# Designing a minibinder for a histidine kinase

The binder covers a mostly helical surface of a histidine kinase from an Acidobacteriota bacterium. Two hydrophobic patches lie on either side of a cluster of charged side chains, and the binder, a 64-residue minibinder, lays two helices across them.

Target sequence: MHASEFDEAWDDDLASREREEQQLGEVILAAPIRDLEPPAAVRVPESATIESVIRLMLERGLGAVLVQRDGRTVGIFTERDVLRRVVSCAVAQDQPVSEVMTPDPDSLGPDDGVAFALNRMIVGGFRHIPIVDDEGEPVAMLSQRDVVAFIVSRMPKRILNLPPDPRLEARTPDGG

Starting binder: DDDDDDDDIDEWFERIFQILRYLIYYFALIYMKNGDEEAKRIVEIAIDLKDIMLDLYDIMKLLR

Predicted starting complex, target first:
């Protein structure tokens, strides 16, 4: 048995596994936001009181709501805004939510990639992004938690549960 | 049995997240009503803890 024949068989097997892993990674990273089925965005008018919006978020279990004026989204009000803009500031509970919202939030479309959304959240330091259609109509609210949960749920359990072995180490491409 | 344990852990994390969100909003309302500085501290702690627990839970799911 020649060493070249054995090495060729090993290289073919490794290359096949690397292609499978790259294809899975490409599918996960390229998945459009719509595949996550993010929940519909809950909307409140800009005149809604801070108290009423927080009660709504409490009752509905929401991390964020969109703030609307004349049918257009003018802001987002989030769980973190409660800390940063409500309890850290002297605001009256009957003031409008527009006084404490984050104005003009970044948005993405349903066809934008999951990996892009996660990168935008990390770089921008926010955890919620409104999803808008081609006409600017908000159709969903994407959270960082939704993105992470999606990615984790698509990772093969075989990869995560493998004992230490050469196949796990060979997942790193080496030009093969 | 091991699968049942994972389901129980997932349920416990979800319950914890719901409790933390409740604490955030409920004590924010208390603070807004009467300026209770302890309520403000509870909001601060609950948000920080929720962030940590979310990261921990995501790590634990990766290690299954």
């Amino acid at each position: 048995m020649h060493a070249s024949e054995f090495d060729e068989a090993w290289d073919d097997d490794l290359a096949s596994r690397e292609r499978e892993e790259q294809q899975l990674g490409e599918v996960i990273l390229a998945a459009p936001i719509r595949d996550l089925e993010p929940p519909a965005a809950v909307r409140v008018p800009e005149s809604a009181t801070i108290e009423s919006v927080i009660r709504l978020m409490l009752e509905r279990g929401l991390g964020a709501v969109l703030v609307q004026r004349d049918g257009r989204t003018v802001g987002i009000f989030t769980e973190r805004d409660v800390l940063r803009r409500v309890v850290s500031c002297a605001v009256a509970q009957d003031q409008p939510v527009s006084e404490v919202m984050t104005p003009d939030p970044d948005s993405l479309g349903p066809d934008d990639g999951v990996a892009f959304a996660l990168n935008r959240m990390i770089v921008g330091g926010f955890r919620h992004i409104p999803i808008v259609d081609d006409e600017g109509e908000p159709v969903a609210m994407l959270s960082q938690r939704d993105v992470v949960a999606f990615i984790v749920s698509r990772m093969p359990k075989r990869i995560l549960n493998l004992p230490p072995d050469p196949r796990l180490e060979a997942r790193t491409p080496d030009g093969g | 049995d091991d699968d049942d344990d994972d389901d129980d852990i997932d349920e416990w994390f979800e319950r914890i997240f719901q409790i933390l969100r409740y604490l955030i909003y409920y004590f924010a309302l208390i603070y807004m009503k009467n300026g209770d500085e302890e309520a403000k501290r509870i909001v601060e702690i609950a948000i920080d803890l929720k962030d940590i627990m979310l990261d921990l839970y995501d790590i634990m799911k990766l290690l299954r």

All structures and outcomes here are computed predictions and may differ from real binding. Each variant is compared with the working design, the best so far, which changes only when a variant improves on it. Replacements are always in the binder.

## The middle of the interface

Binder L29 rests on target E51, I54 and R55, I47 rests on target L83, and L56 has no steady partner. How would binding shift with L29->Y, I47->Y and L56->E?

Prediction: It would likely weaken greatly. Y29 keeps only target E51, while Y47 adds target E79 and R80, and the salt bridge from binder D51 to target R80 disappears. The ring at 29 may fit poorly, though E56, still without a partner, could also disturb the binder's fold.

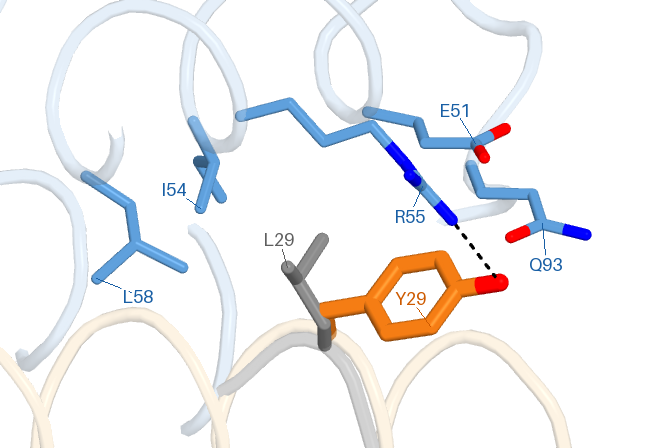
L29->Y near target E51, I54 and R55, with the old side chain gray, the new one orange and target residues blue. The close-ups each come from a single predicted structure, whose polar contacts are dashed; only those that persist from model to model count as bonds in the text.

Binder F17 lies against target R145 and I24 against target E79. Y25 spans target I54, M57, L58, E79 and V82 and hydrogen-bonds to the backbone of target L62. What is the effect of F17->Q, I24->H and Y25->I on binding?

Prediction: Strongly negative. The model cannot place the binder reliably. Several packing side chains change together, so none can be singled out.

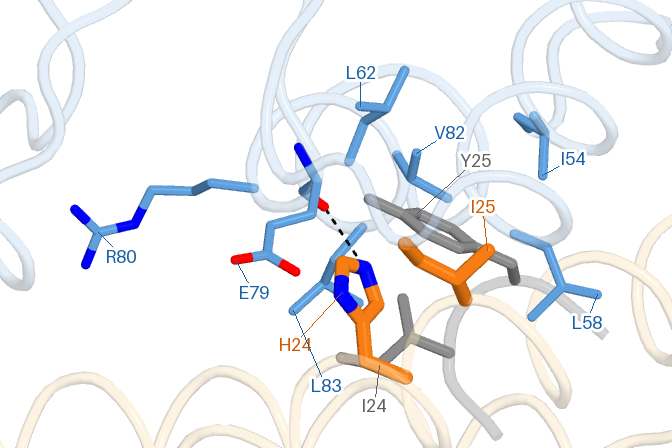
Y25->I and I24->H near target I54, L58, E79 and V82.

Besides I24 on target E79, the binder has K33 grazing target Q93 and L54 against target R145. What happens to binding in the I24->H, K33->E, L54->F variant?

Prediction: It likely falls sharply, again with no dependable docking position. I24->H is common to both losses, hinting that a polar ring is unwelcome here, though it is never tried alone.

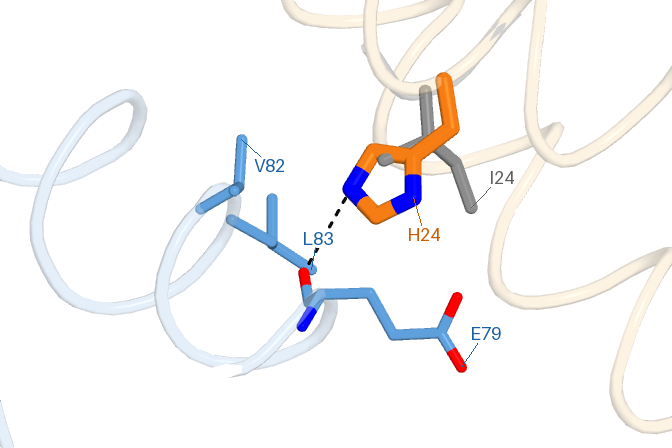
I24->H near target E79, V82 and L83.

Binder Y25 and L29 cover the patch around target I54, M32 touches target I50, V86 and Q93, and R64 has no steady partner. Should we expect Y25->K, L29->E, M32->F and R64->D to boost binding?

Prediction: No, expect a steep decline. No convincing complex forms, plausibly because charges at 25 and 29 would have to shed water against a hydrophobic patch.

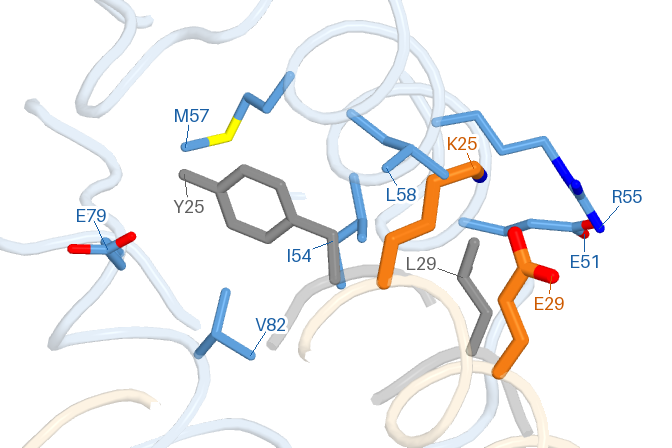
Y25->K and L29->E, laid onto the working design's pose, near target I54, M57 and L58.

## The second helix and the flanks

Binder Y31 touches target V87, L54 target R145 and K61 target V152, while I16 has no steady partner. How would binding shift with I16->V, Y31->F, L54->Y and K61->A?

Prediction: It would likely weaken. F31 and A61 keep their partners and Y54 adds target R127, but binder I24 leaves target E79. A ring at 54 may crowd the target's arginines.

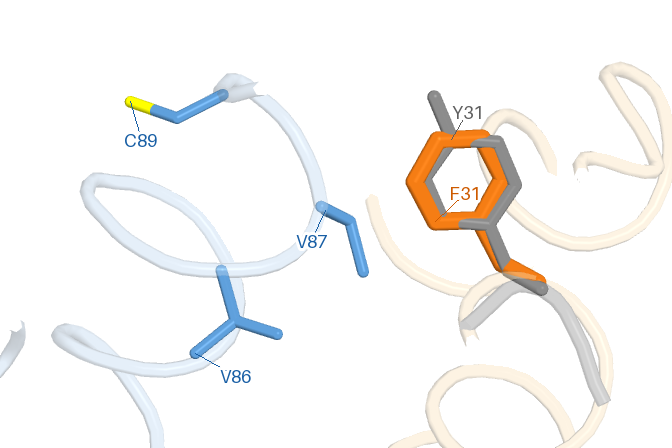
Y31->F near target V86, V87 and C89.

Binder Q18 has no steady partner, I47 lies on target L83 and L54 on target R145. What is the effect of Q18->D, I47->Y and L54->S?

Prediction: Positive, and this becomes the working design. Y47 spreads across target E79, R80 and L83, S54 only brushes target R145, and D18 remains unpaired. The broad ring and a smaller, polar residue near the arginines may both help. Binder D51 loses its bridge to target R80, as in the first variant, so neither that loss nor Y47 seems enough to explain the earlier decline.

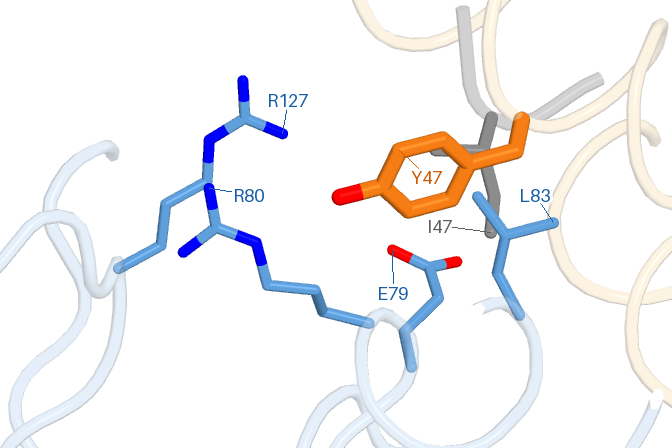
I47->Y near target E79, R80 and L83.

Binder Y26 grazes target L58, M32 touches target I50, V86 and Q93, and K61 now only skims target V148, A149 and V152. What happens to binding with Y26->K, M32->L and K61->A?

Prediction: It likely goes up, and these replacements are carried forward. L32 retains target V86 and Q93, while K26 and A61 make only light contact. The contacts do not explain the gain, though leucine and alanine both suit a helix.

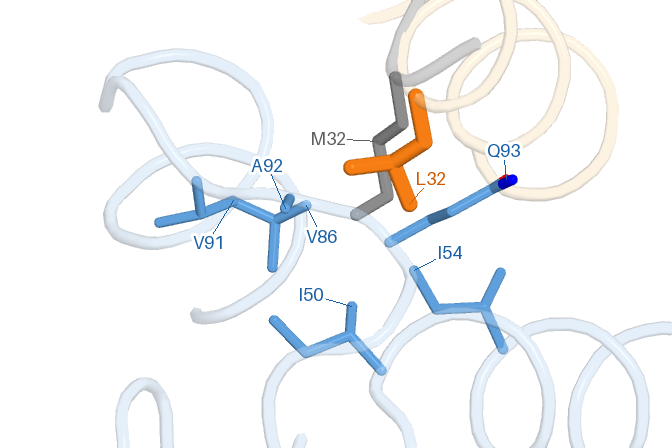
M32->L near target I50, V86 and Q93.

## The first helix and its neighbors

Binder R21 lies along target G61 and L62, hydrogen-bonds to the G61 backbone and forms a salt bridge with target E79. L32 sits on target V86 and Q93, and E44 on target L83. Should we expect R21->T, L32->H and E44->G to boost binding?

Prediction: No, expect a large decline. H32 reaches target I50 and E51 and bonds to the target Q93 backbone, but T21 hardly reaches target E79 and G44 hardly reaches target L83. Threonine lacks arginine's length and charge, and glycine may loosen the helix.

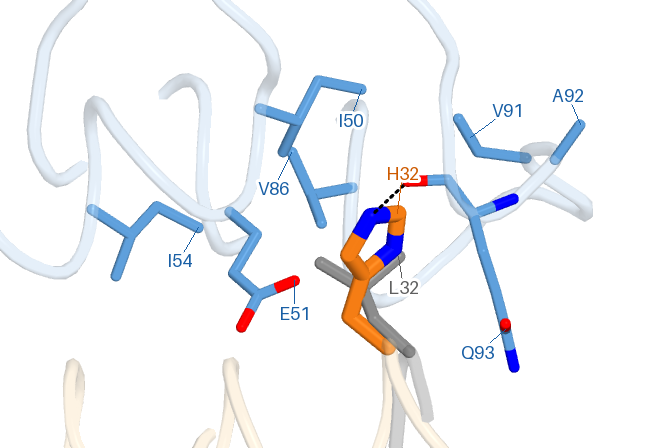
L32->H near target I50, E51 and Q93.

Binder D6 brushes target K157, R21 holds target G61 and E79, L29 covers target I54, and L32 meets target V86. How would binding shift with D6->E, R21->H, L29->P and L32->M?

Prediction: It would likely weaken greatly, leaving the binder's position unresolved. Proline probably disrupts the first helix, and histidine is unlikely to reproduce arginine's bonds.

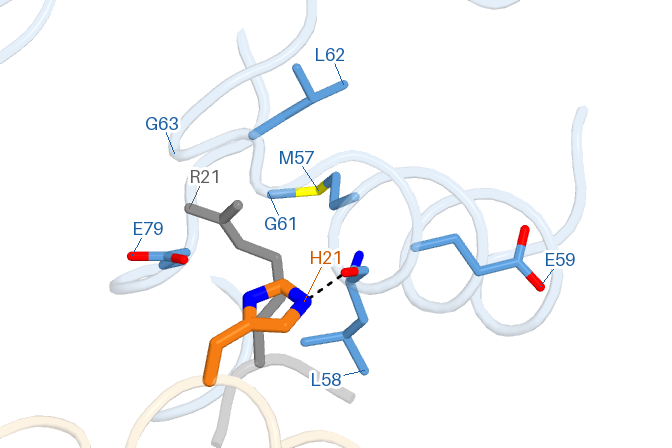
R21->H near target G61, L62 and E79.

Binder L29 sits against target E51, I54 and R55, V43 touches target V87, and R64 grazes target V152. What is the effect of L29->A, V43->Q and R64->K?

Prediction: Strongly negative, with no reliable complex. Alanine probably leaves a gap over target I54, and glutamine brings a polar group to a hydrophobic contact.

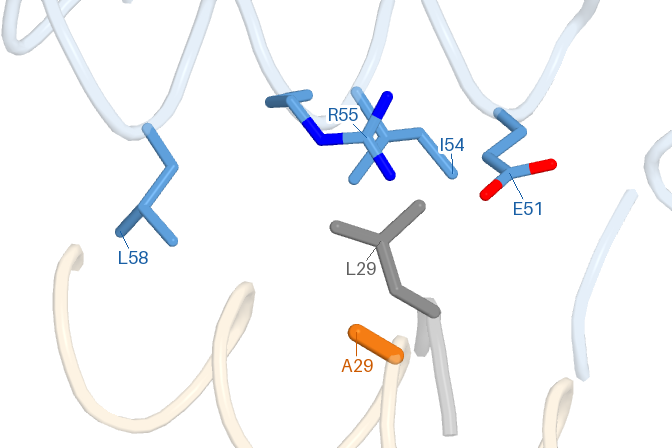
L29->A near target E51, I54 and R55.

## The two hydrophobic patches

Binder F17 lies on target R145, and Y25 spans the patch around target I54. D51 pairs with target R127, while D58 touches target V148 and hydrogen-bonds to target Q144. What happens to binding with F17->L, Y25->N, D51->E and D58->L?

Prediction: It likely goes up, giving a new working design. L17 and E51 keep their partners, and N25 retains only target I54 and L58. Binder L58 nestles against target L118, I122 and V148, while binder D10 gains target V152 and E14 bonds to target R145. Exchanging a charge for leucine on a hydrophobic patch is a plausible source of the gain, though it is not isolated.

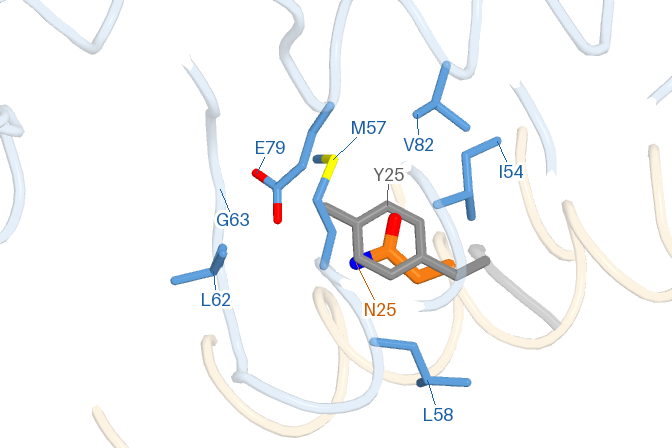
Y25->N near target I54, M57, L58 and V82.

Binder N25 touches target I54 and L58, E44 target L83 and Y57 target V148. Should we expect N25->Y, E44->V and Y57->W to boost binding?

Prediction: No, expect little change. Y25 recovers its broad footprint and backbone bond, and V44 and W57 keep their partners, but binder R21, I24 and K26 lose some packing. Tyrosine at 25 appears dispensable, so its absence alone is unlikely to explain the earlier losses.

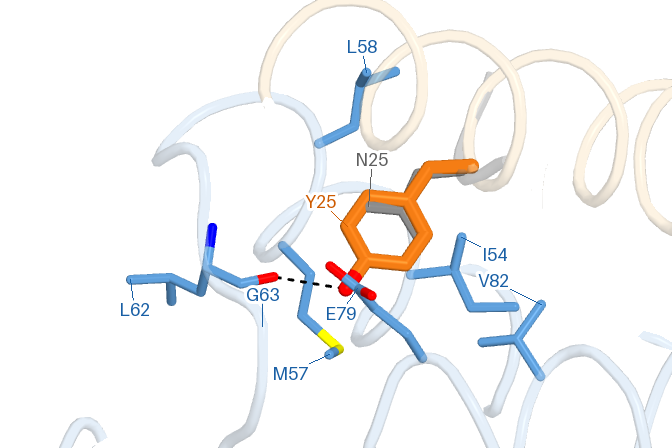
N25->Y near target I54, M57, L62 and V82.

## The edges and the central packing

Binder E14 bonds to target R145, K26 touches target L58, and R64 lies on target V152, M155 and K157. How would binding shift with E14->T, K26->Y and R64->Q?

Prediction: It would probably not shift. Y26 keeps target L58, while T14 and Q64 merely brush target R145 and M155. The lost contacts seem to contribute little, perhaps because they are exposed to water.

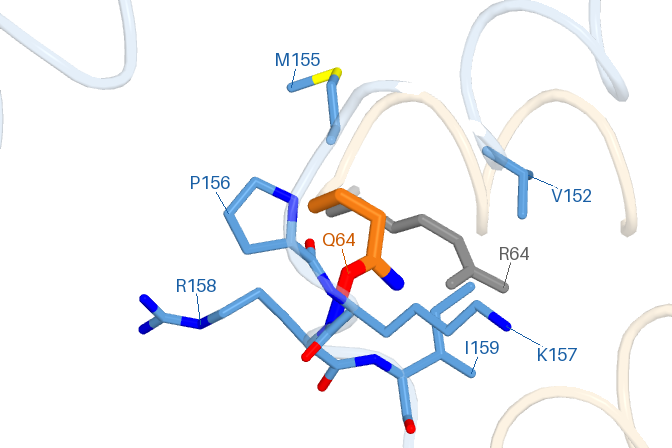
R64->Q near target V152, M155 and K157.

Binder A28 sits against target I54, L32 against target V86 and Q93, and E44 against target L83. What is the effect of A28->F, L32->Y and E44->D?

Prediction: Strongly negative. The model finds no trustworthy placement, possibly because rings at 28 and 32 are too bulky for the space.

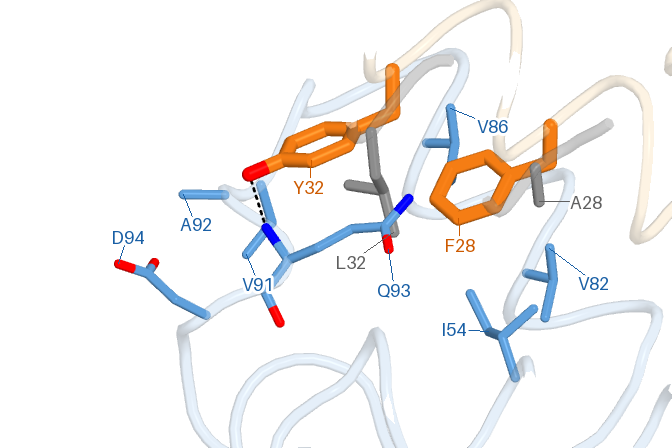
L32->Y and A28->F near target I54, V86 and Q93.

Binder D10 touches target V152, L62 grazes target I151, and R64 covers target V152, M155 and K157. What happens to binding with D10->T, L62->A and R64->K?

Prediction: It likely stays put. T10 loosens and A62 loses contact, while K64 keeps target V152 and makes a backbone hydrogen bond with target R158. This edge appears forgiving.

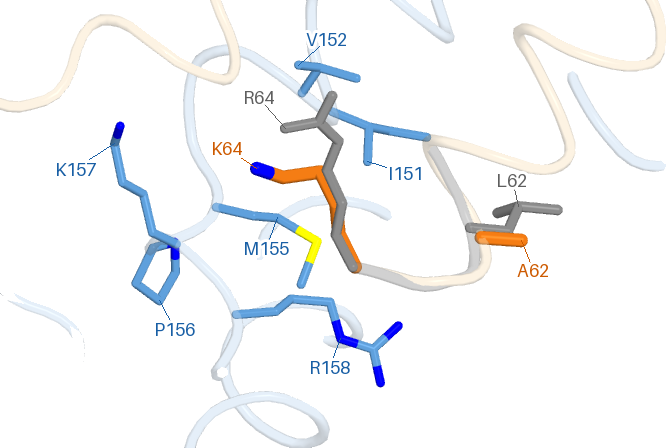
R64->K and L62->A near target I151, V152 and R158.

Binder Y31 touches target V87, L58 meets target L118, I122 and V148, and R64 lies around target V152. Should we expect Y31->F, L58->I and R64->M to boost binding?

Prediction: No, expect little change. F31 and M64 keep target V87 and V152, and I58 trades target L118 for Q144. Either branched hydrophobic residue seems to suit 58, and the hydroxyl at 31 looks unnecessary.

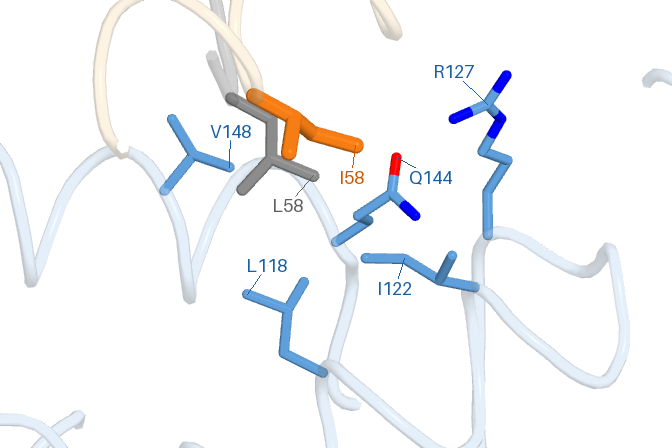
L58->I near target L118, I122 and V148.

## Around the charged cluster

Binder L17 touches target R145, R21 bonds to target G61 and E79, L32 meets target V86 and Q93, and Y47 covers target E79, R80 and L83. How would binding shift with L17->M, R21->L, L32->Y and Y47->R?

Prediction: It would likely weaken greatly, with no settled binding position. Leucine cannot make arginine's polar bonds, R47 may repel target R80, and Y32 may again be too large.

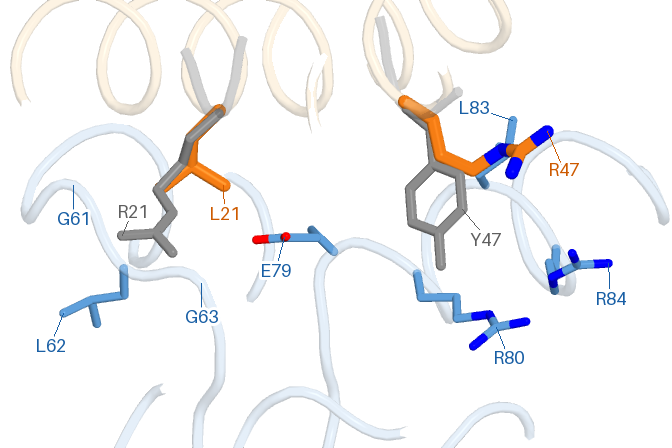
R21->L and Y47->R near target G61, E79, R80 and L83.

Binder D3 has no steady partner, D6 brushes target K157, and Y47 covers target E79, R80 and L83. What is the effect of D3->E, D6->N and Y47->F?

Prediction: Neutral. F47 keeps the same partners, suggesting that the ring matters more than the hydroxyl. N6 stays in light contact, and a new salt bridge from E3 to target K157 brings no evident gain.

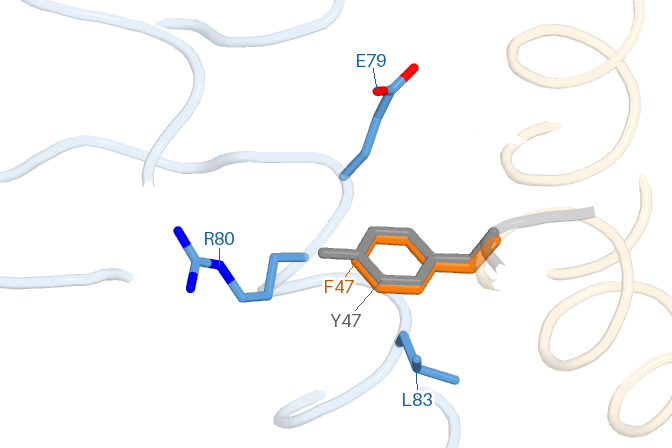
Y47->F near target E79, R80 and L83.

Binder D6 grazes target K157, N25 touches target I54 and L58, D55 pairs with target R127, and A61 rests on target I151. What happens to binding with D6->S, N25->F, D55->E and A61->W?

Prediction: It likely goes down. S6 and E55 keep their partners, F25 adds target M57, E79 and V82, and W61 adds target V152. However, binder K26 and A28 lose target L58 and I54, so the added bulk may unseat the helices.

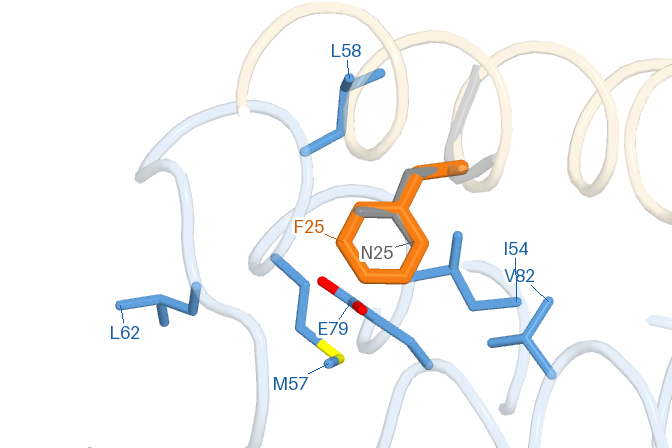
N25->F near target I54, M57, L58 and V82.

## What this target wants

The best design carries Q18->D, I47->Y and L54->S, then Y26->K, M32->L and K61->A, then F17->L, Y25->N, D51->E and D58->L. Its interface is confidently modelled, and its predicted binding is far better than that of the starting binder.

Final binder: DDDDDDDDIDEWFERILDILRYLINKFALIYLKNGDEEAKRIVEIAYDLKEIMSDLYLIMALLR

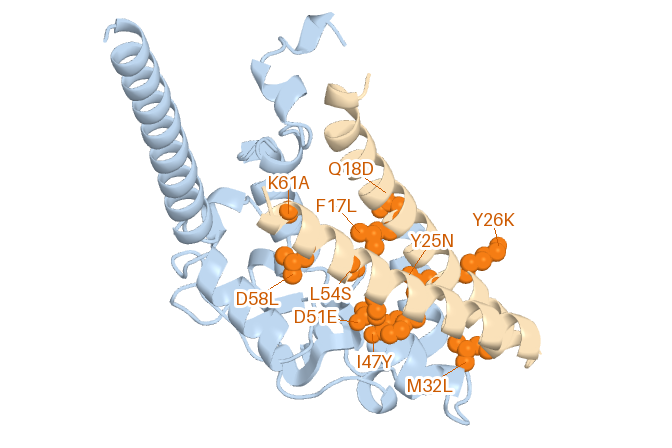
The whole final complex, with the target pale blue, the binder pale orange and side chains that differ from the start as orange spheres.

Replacements always come in groups, so each preference is an inference. On the first helix, the predictions favor arginine at 21 for target G61 and E79, and leucine at 29 over target I54; every variant replacing either fares much worse. They also favor keeping I24 and a small A28, with leucine at 32 by target V86. Position 25 accepts asparagine or tyrosine.

On the second helix, they favor V43 against target V87, an aromatic ring at 47 over target L83, and leucine or isoleucine at 58 against target I122 and V148. A small residue at 54, flanked by acidic residues at 51 and 55, appears to suit target R127.

The predictions argue against rings at 28, 29, 32 and 54, charges on the hydrophobic patches, and proline or glycine in the contacting helices. Extra contacts at the binder's ends appear to offer little.